Scientist: A phenylalanine on a helix of our target, an SCP domain-containing protein from Bacteroidota, sits amid side chains from a 73-residue minibinder.

The target sequence is MKLINRSLCLIGMICLLASCSADPETEVLETVNLESHFELAQDQQFANEVLDVINEHRSQLGLSDLQLHVASEDKAIEHTAYMVEQNKMSHDNFFHRSDYLKSKGADKVSENVAYGQRTPEAVVAAWLKSPSHKEAIESDFTHTGIGVISNKNGINYYTQIFIK

The starting binder is METYTLVIFKKGEKEPSFILQDLTKDELVDQVDQFRDQVPNYENYELYYYNDEDGDSWEDAKLKKIEDFLEEQ

Here is the predicted structure of the unmutated complex.
């Protein structure tokens, strides 16, 4: 029975939204963890669409598609949840994630993060406007994983991990 | 705002092990500190950076040693 329930009960996920929420949602989730609801769930369809937009871009440049890599996706989801809980975009603990992925066979690891874009096209466009994020998307990486999680206000956080 | 890319190579290798992009000055310093804290054999690596305005990729940019950046802070 895989009914699985992962952390659904985060609706108390509060951020600085309408009233600069400083609600300690993260602390509540860590201490109670009874029923998370909607707040820290991966939006898998959205993540898949982001990958599709990126691979369409790569195809137009004659580059191979990035393939989904489950371990990279798991780490991207984990970090995206962390950023939502911190109410802050960051690369915190990147080297722990990267060491784990290198232990699974990755030779080179990179990471893009974003916050606020509402569509797959918008987040990819934002990354492509930054020369360094664009370079990651257009480089010789072979696999990727993408985390997409909304905060309580419906605002998305994004992590994309690239490996070769 | 000025952003930087951190590029880290294992000594003797021509491909980077880690690349982190779009870092502010404070974030670059913080990520160097995190690298030294999180990677046990960090002395086996060489850390470089470039200003994102000066290059479109790590292969084309003139990489500078991270020590030069830290001395300016």
């Amino acid at each position: 029975m895989k009914l699985i329930n992962r952390s659904l009960c985060l609706i108390g996920m509060i951020c600085l939204l309408a009233s600069c929420s400083a609600d300690p949602e993260t602390e509540v989730l860590e201490t109670v963890n009874l029923e998370s609801h909607f707040e820290l769930a991966q939006d898998q369809q959205f993540a898949n669409e982001v990958l599709d937009v990126i691979n369409e871009h790569r195809s137009q440049l004659g580059l191979s598609d990035l393939q989904l890599h489950v371990a990279s996706e798991d780490k991207a989801i984990e970090h995206t949840a962390y950023m939502v809980e911190q109410n802050k975009m960051s690369h915190d603990n990147f080297f722990h994630r990267s060491d784990y992925l290198k232990s699974k066979g990755a030779d080179k690891v990179s990471e893009n993060v974003a916050y606020g874009q509402r569509t797959p096209e918008a987040v990819v466009a934002a990354w492509l406007k930054s020369p360094s994020h664009k370079e990651a998307i257009e480089s010789d990486f072979t696999h990727t994983g993408i985390g997409v999680i909304s905060n309580k206000n419906g605002i998305n956080y994004y992590t994309q991990i690239f490996i070769k | 705002m000025e952003t930087y890319t951190l590029v880290i190579f294992k000594k003797g290798e021509k491909e980077p092990s880690f690349i982190l992009q779009d870092l502010t000055k404070d974030e670059l310093v913080d990520q160097v500190d995190q690298f030294r804290d999180q990677v046990p054999n960090y002395e086996n690596y060489e850390l470089y950076y470039y200003n994102d305005e000066d290059g479109d990729s790590w292969e084309d940019a003139k990489l500078k040693k991270i020590e030069d950046f830290l001395e300016e802070q």

Colleague: That is target Phe95. Nearby, the binder's second strand pairs with the target's backbone at Val109. All structures and binding effects we discuss are predicted rather than measured. Each trial modifies the best design so far, the parent sequence.

Scientist: Phe35, in the binder's first helix, rests against target Phe95. How does Phe35Ile bind compared with the parent sequence?

Colleague: Far more weakly, by prediction, and no reliable binding arrangement emerges. A branched aliphatic side chain may be a poor replacement for a flat ring against Phe95.

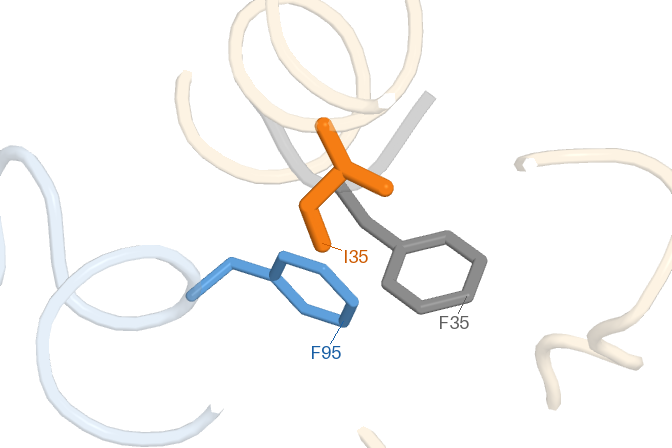
Phe35Ile beside target Phe95, with the old side chain gray, the new one orange and target residues blue. Only one of the repeated predictions is pictured each time, with dashes for its possible hydrogen bonds; a bond that most other predictions lack is treated as absent in the text.

Scientist: Ser17, on the binder's second strand, shares a backbone hydrogen bond with target Val109. Can you tell me whether Ser17Thr damages the interface?

Colleague: Yes, predicted binding suffers, and the binder's placement becomes uncertain. Threonine keeps the hydroxyl, so its extra methyl may crowd the site.

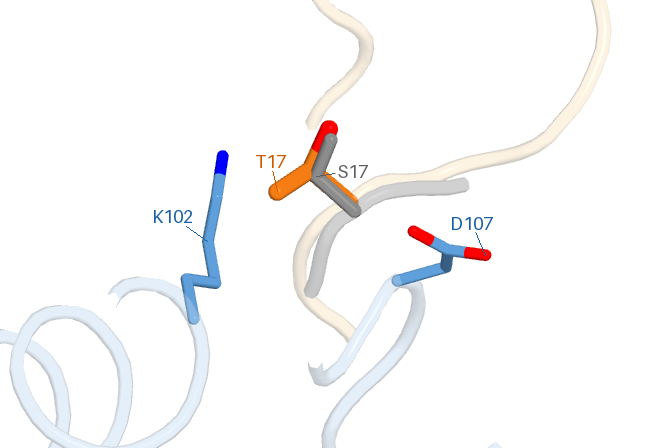
Ser17Thr near target Lys102 and Asp107.

Scientist: On that strand, Ile19 hydrogen-bonds through its backbone to target Val109 and Ser110. What is the impact of Ile19Met?

Colleague: Computed binding strength is about the same, so isoleucine stays. The bonds persist, presumably because they don't involve its side chain.

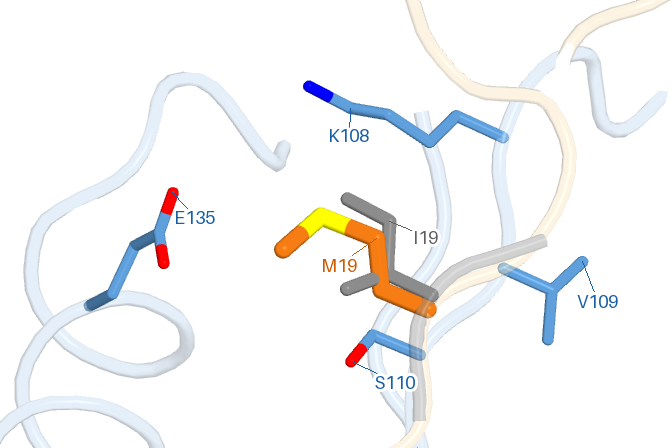
Ile19Met near target Val109 and Ser110.

Scientist: Does Ser17Tyr, at the binder position paired with target Val109, disrupt association?

Colleague: Yes, severely in the prediction, which finds no dependable fit. The large ring probably needs more room than the paired strands allow.

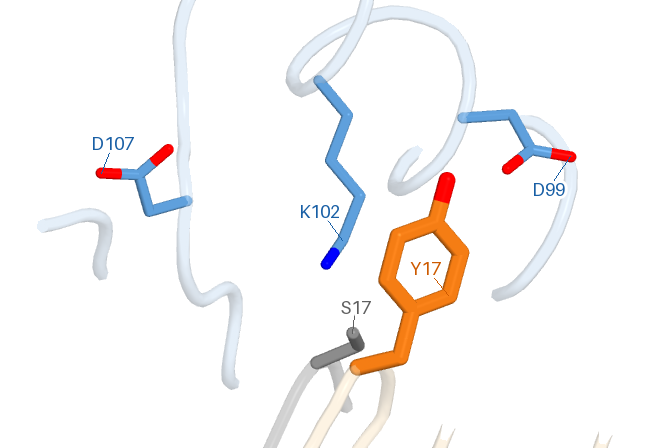
Ser17Tyr near target Asp99, Lys102 and Asp107.

Scientist: Leu20, also on the second strand, nestles against target His91, Phe94 and Phe95. Which binds more tightly, Leu20Met or the parent sequence?

Colleague: The parent sequence is expected to. The variant cannot be placed reliably; perhaps this aromatic patch prefers compact leucine to a longer, flexible chain.

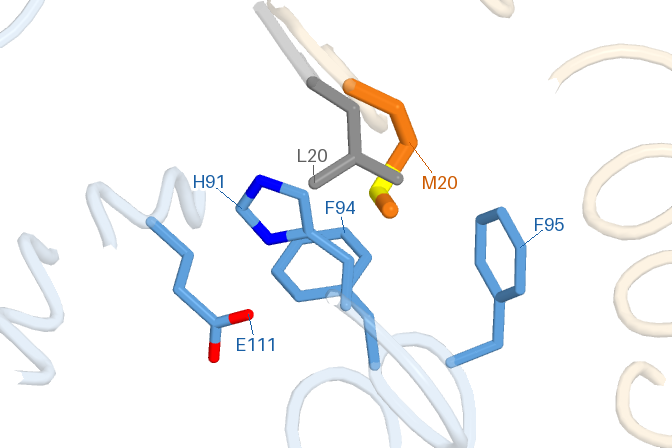
Leu20Met near target His91, Phe94 and Phe95.

Scientist: Phe18, on the same strand, lies against target Phe94, Phe95, Ser98 and Lys102. Describe how Phe18Tyr binds.

Colleague: It is predicted to bind more tightly and becomes the parent sequence. Tyrosine keeps those contacts and adds a hydrogen bond to target Asp99, while binder Ser17's backbone gains one to Lys102. The hydroxyl likely helps by reaching a carboxylate without sacrificing ring packing.

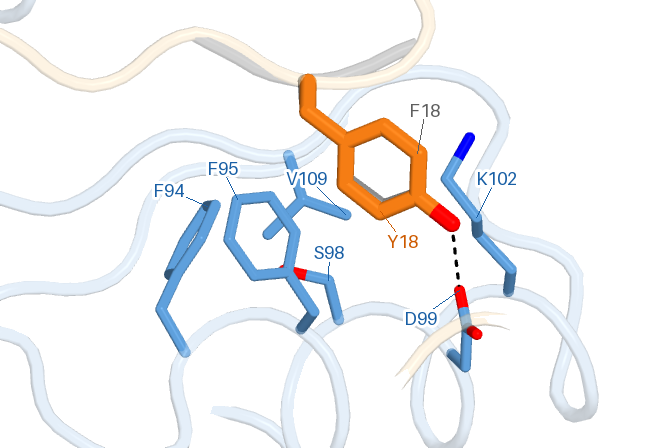
Phe18Tyr near target Phe94, Phe95, Asp99 and Lys102.

Scientist: Gln21, in a binder loop, now hydrogen-bonds to target Ser110 and Glu135 and touches Ser132. Would Gln21His damage the interface?

Colleague: No, predicted binding benefits, and the substitution is kept. Histidine bonds to Ser132's backbone and leans against Ser132 and Glu135. Binder Tyr50 and the backbone of binder Trp58 gain hydrogen bonds to Glu135, although Ser17 loses its bond to target Lys102. The ring may help settle Glu135 among these new partners.

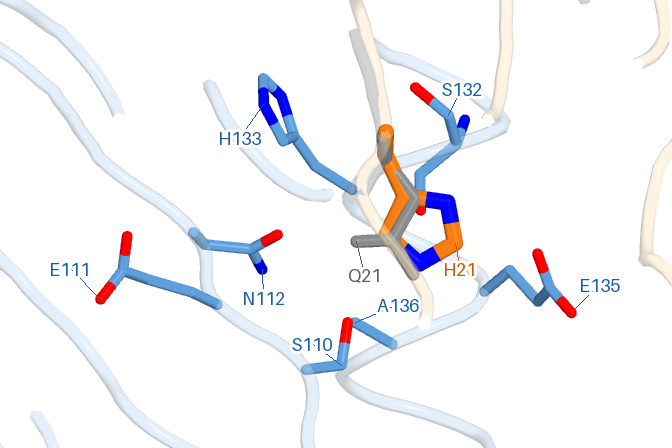
Gln21His near target Ser110, Ser132 and Glu135.

Scientist: Binder Ser17 still pairs with target Val109. What does Ser17Ala do to binding strength?

Colleague: Modelled strength decreases, even though alanine keeps the pairing and adds a backbone bond to target Lys102. Those contacts don't explain the loss, though it suggests that serine's hydroxyl matters as well as its size.

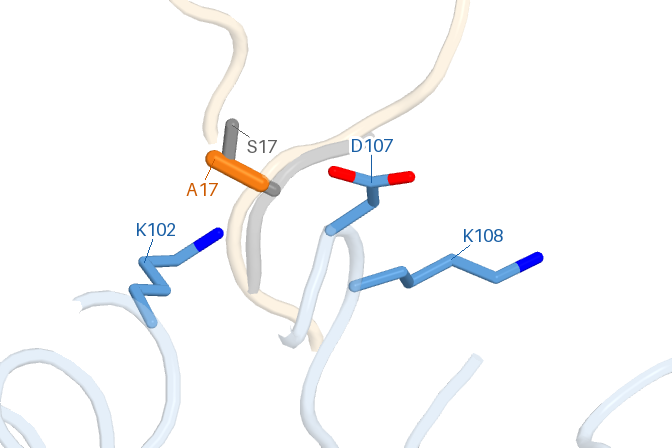
Ser17Ala near target Lys102, Asp107 and Lys108.

Scientist: Tyr4, on the binder's first strand, has no lasting contact with the target. Does Tyr4Phe disrupt association?

Colleague: No, predicted association is essentially unaffected, and tyrosine stays. Phenylalanine doesn't engage the target either, so the hydroxyl seems unimportant to binding.

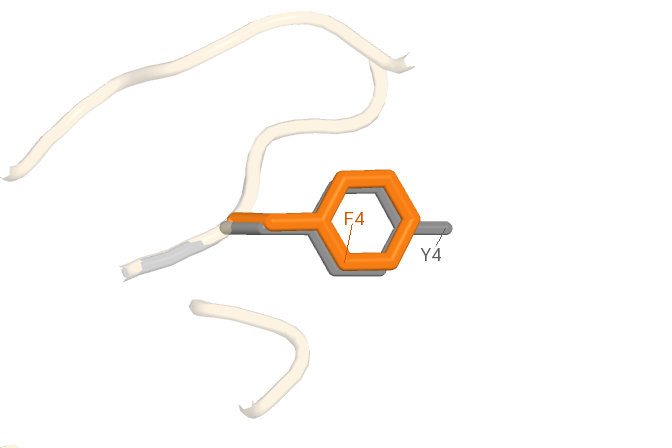
Tyr4Phe, with no target residue close enough to show.

Scientist: Glu72, in the binder's second helix, also lacks a regular target partner. Which binds more tightly, Glu72Ala or the parent sequence?

Colleague: Neither; they look equivalent in the prediction, so glutamate remains. Alanine finds no partner, and the charge is probably too remote to matter.

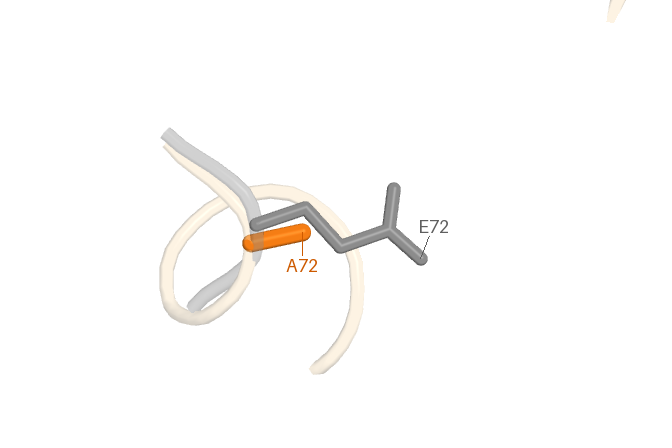
Glu72Ala, with no target residue within drawing range.

Scientist: Gln38, in the binder's first helix, touches target Asn93, Phe95 and His96, hydrogen-bonding to the backbone of Phe95 and His96. How does Gln38Glu compare?

Colleague: It is predicted to bind far more weakly. The backbone bonds and packing at Phe95 and His96 survive, but the Asn93 contact goes. That change seems too small to explain the drop; partly burying a negative charge may be the larger cost.

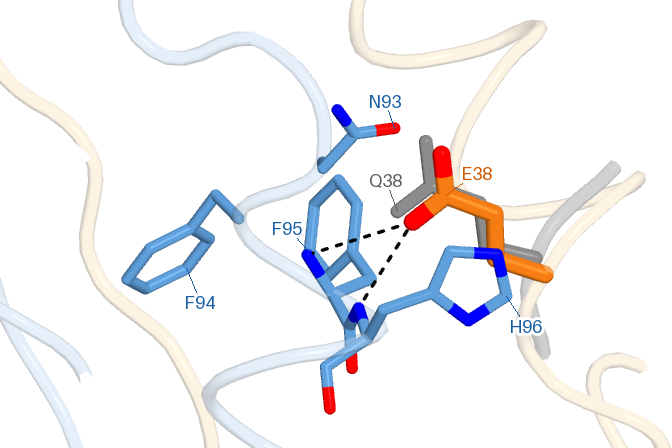
Gln38Glu near target Asn93, Phe95 and His96.

Scientist: Can you say whether Ser17Gln, where the binder's backbone meets target Val109, harms the interface?

Colleague: Yes, computed binding suffers greatly. Glutamine hydrogen-bonds to target Lys102, but its backbone bond to Val109 is lost. Accommodating the longer chain plausibly pulls this part of the strand away.

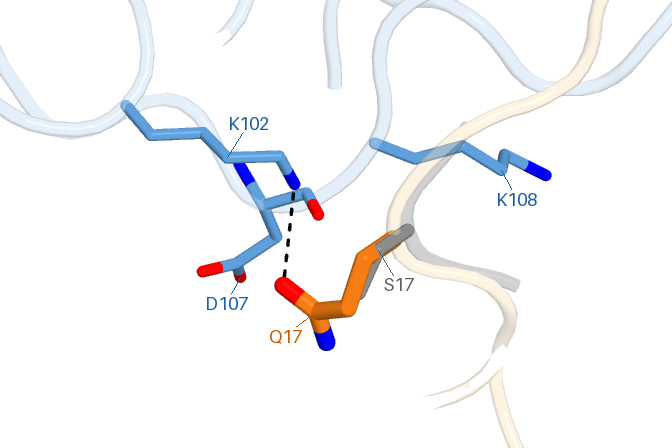
Ser17Gln near target Lys102, Asp107 and Lys108.

Scientist: Phe35His changes the binder's helical residue resting on target Phe95. What is its impact?

Colleague: Predicted strength is about unchanged, so phenylalanine stays. Histidine maintains the contact. Taken with the isoleucine result, this suggests that a flat ring matters more here than hydrophobicity alone.

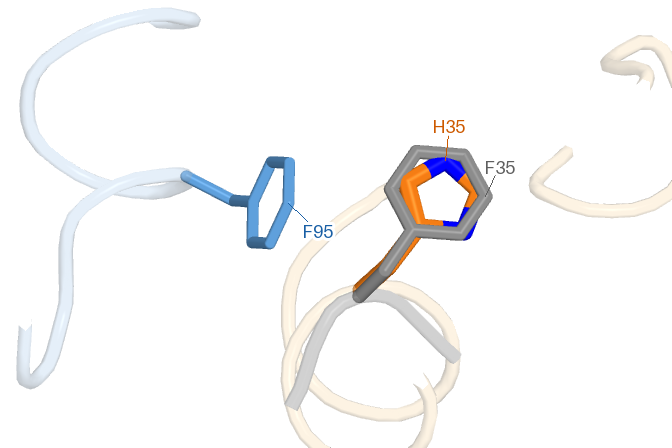
Phe35His beside target Phe95.

Scientist: Binder Leu20 now sits against target His91 and Phe94. Does Leu20Trp disrupt association?

Colleague: Yes, modelled association is badly disrupted, leaving no trustworthy arrangement. Tryptophan is probably too bulky, and, as with methionine, leucine's shape seems the better match.

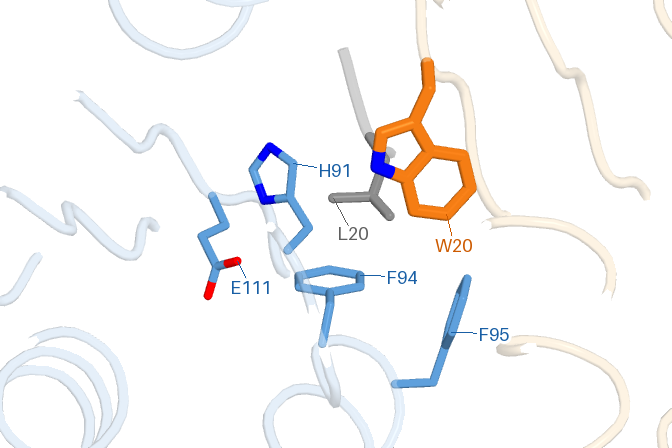
Leu20Trp near target His91, Phe94 and Phe95.

Scientist: Gln31, in the binder's first helix, only grazes target His91, Asp92, Phe94 and Phe95. Which binds more tightly, Gln31Met or the parent sequence?

Colleague: Gln31Met does, by prediction, and it is carried forward. Methionine settles against His91 and Phe95, and binder Ser17 gains a hydrogen bond to target Lys102. A nonpolar chain likely covers these rings better than a polar amide.

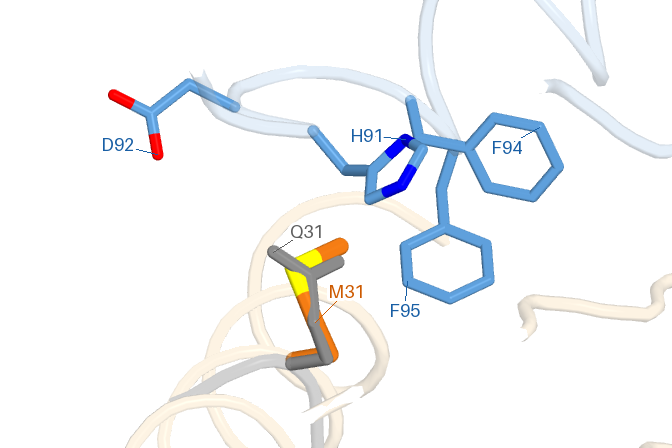
Gln31Met near target His91, Asp92, Phe94 and Phe95.

Scientist: In this parent sequence, Ile19 retains its backbone bonds to target Val109 and Ser110. How does Ile19Met bind now?

Colleague: More weakly, the prediction says, so isoleucine stays. Those bonds remain, while binder Ser17 reaches target Lys102 through its backbone instead of its side chain, and binder His21 gains a bond to Ser110. These shifts don't clearly explain the loss, but a previously neutral substitution can evidently behave differently once other positions change.

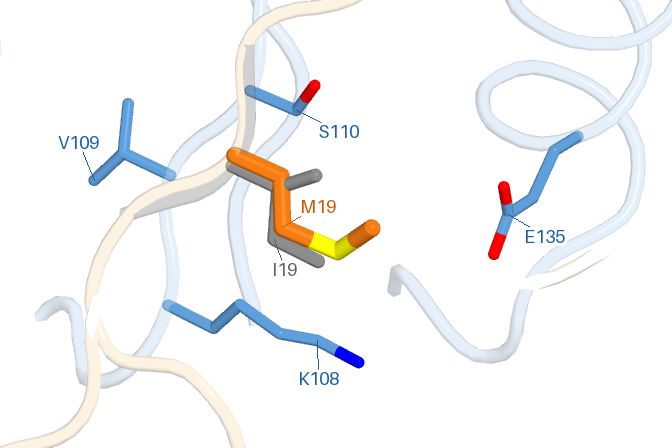
Ile19Met near target Lys108, Val109, Ser110 and Glu135.

Scientist: Which design is best overall?

Colleague: Phe18Tyr/Gln21His/Gln31Met, which is predicted to bind far better than the starting binder.

Its sequence is METYTLVIFKKGEKEPSYILHDLTKDELVDMVDQFRDQVPNYENYELYYYNDEDGDSWEDAKLKKIEDFLEEQ

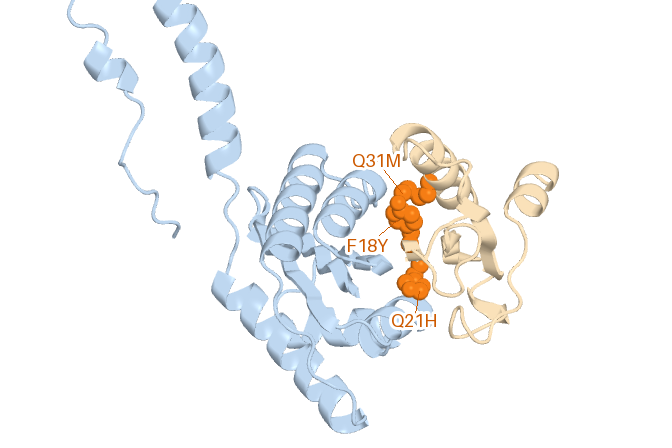
The final complex, with the target pale blue, the binder pale orange and the Phe18Tyr/Gln21His/Gln31Met side chains as orange spheres.

Scientist: What does this target want from a binder?

Colleague: The predictions favor a strand that pairs with target Val109 through binder positions 17 and 19. Along it, they prefer small, polar serine at 17, a tyrosine at 18 that reaches target Asp99, isoleucine at 19 and compact leucine at 20. Histidine at 21 suits target Ser132 and Glu135.

Around target Phe95, they favor a binder helix offering nonpolar methionine at 31, a flat ring at 35 and a neutral amide at 38. They argue against enlarging Ser17 or removing its hydroxyl, and against methionine at 19, methionine or tryptophan at 20, isoleucine at 35 and a negative charge at 38.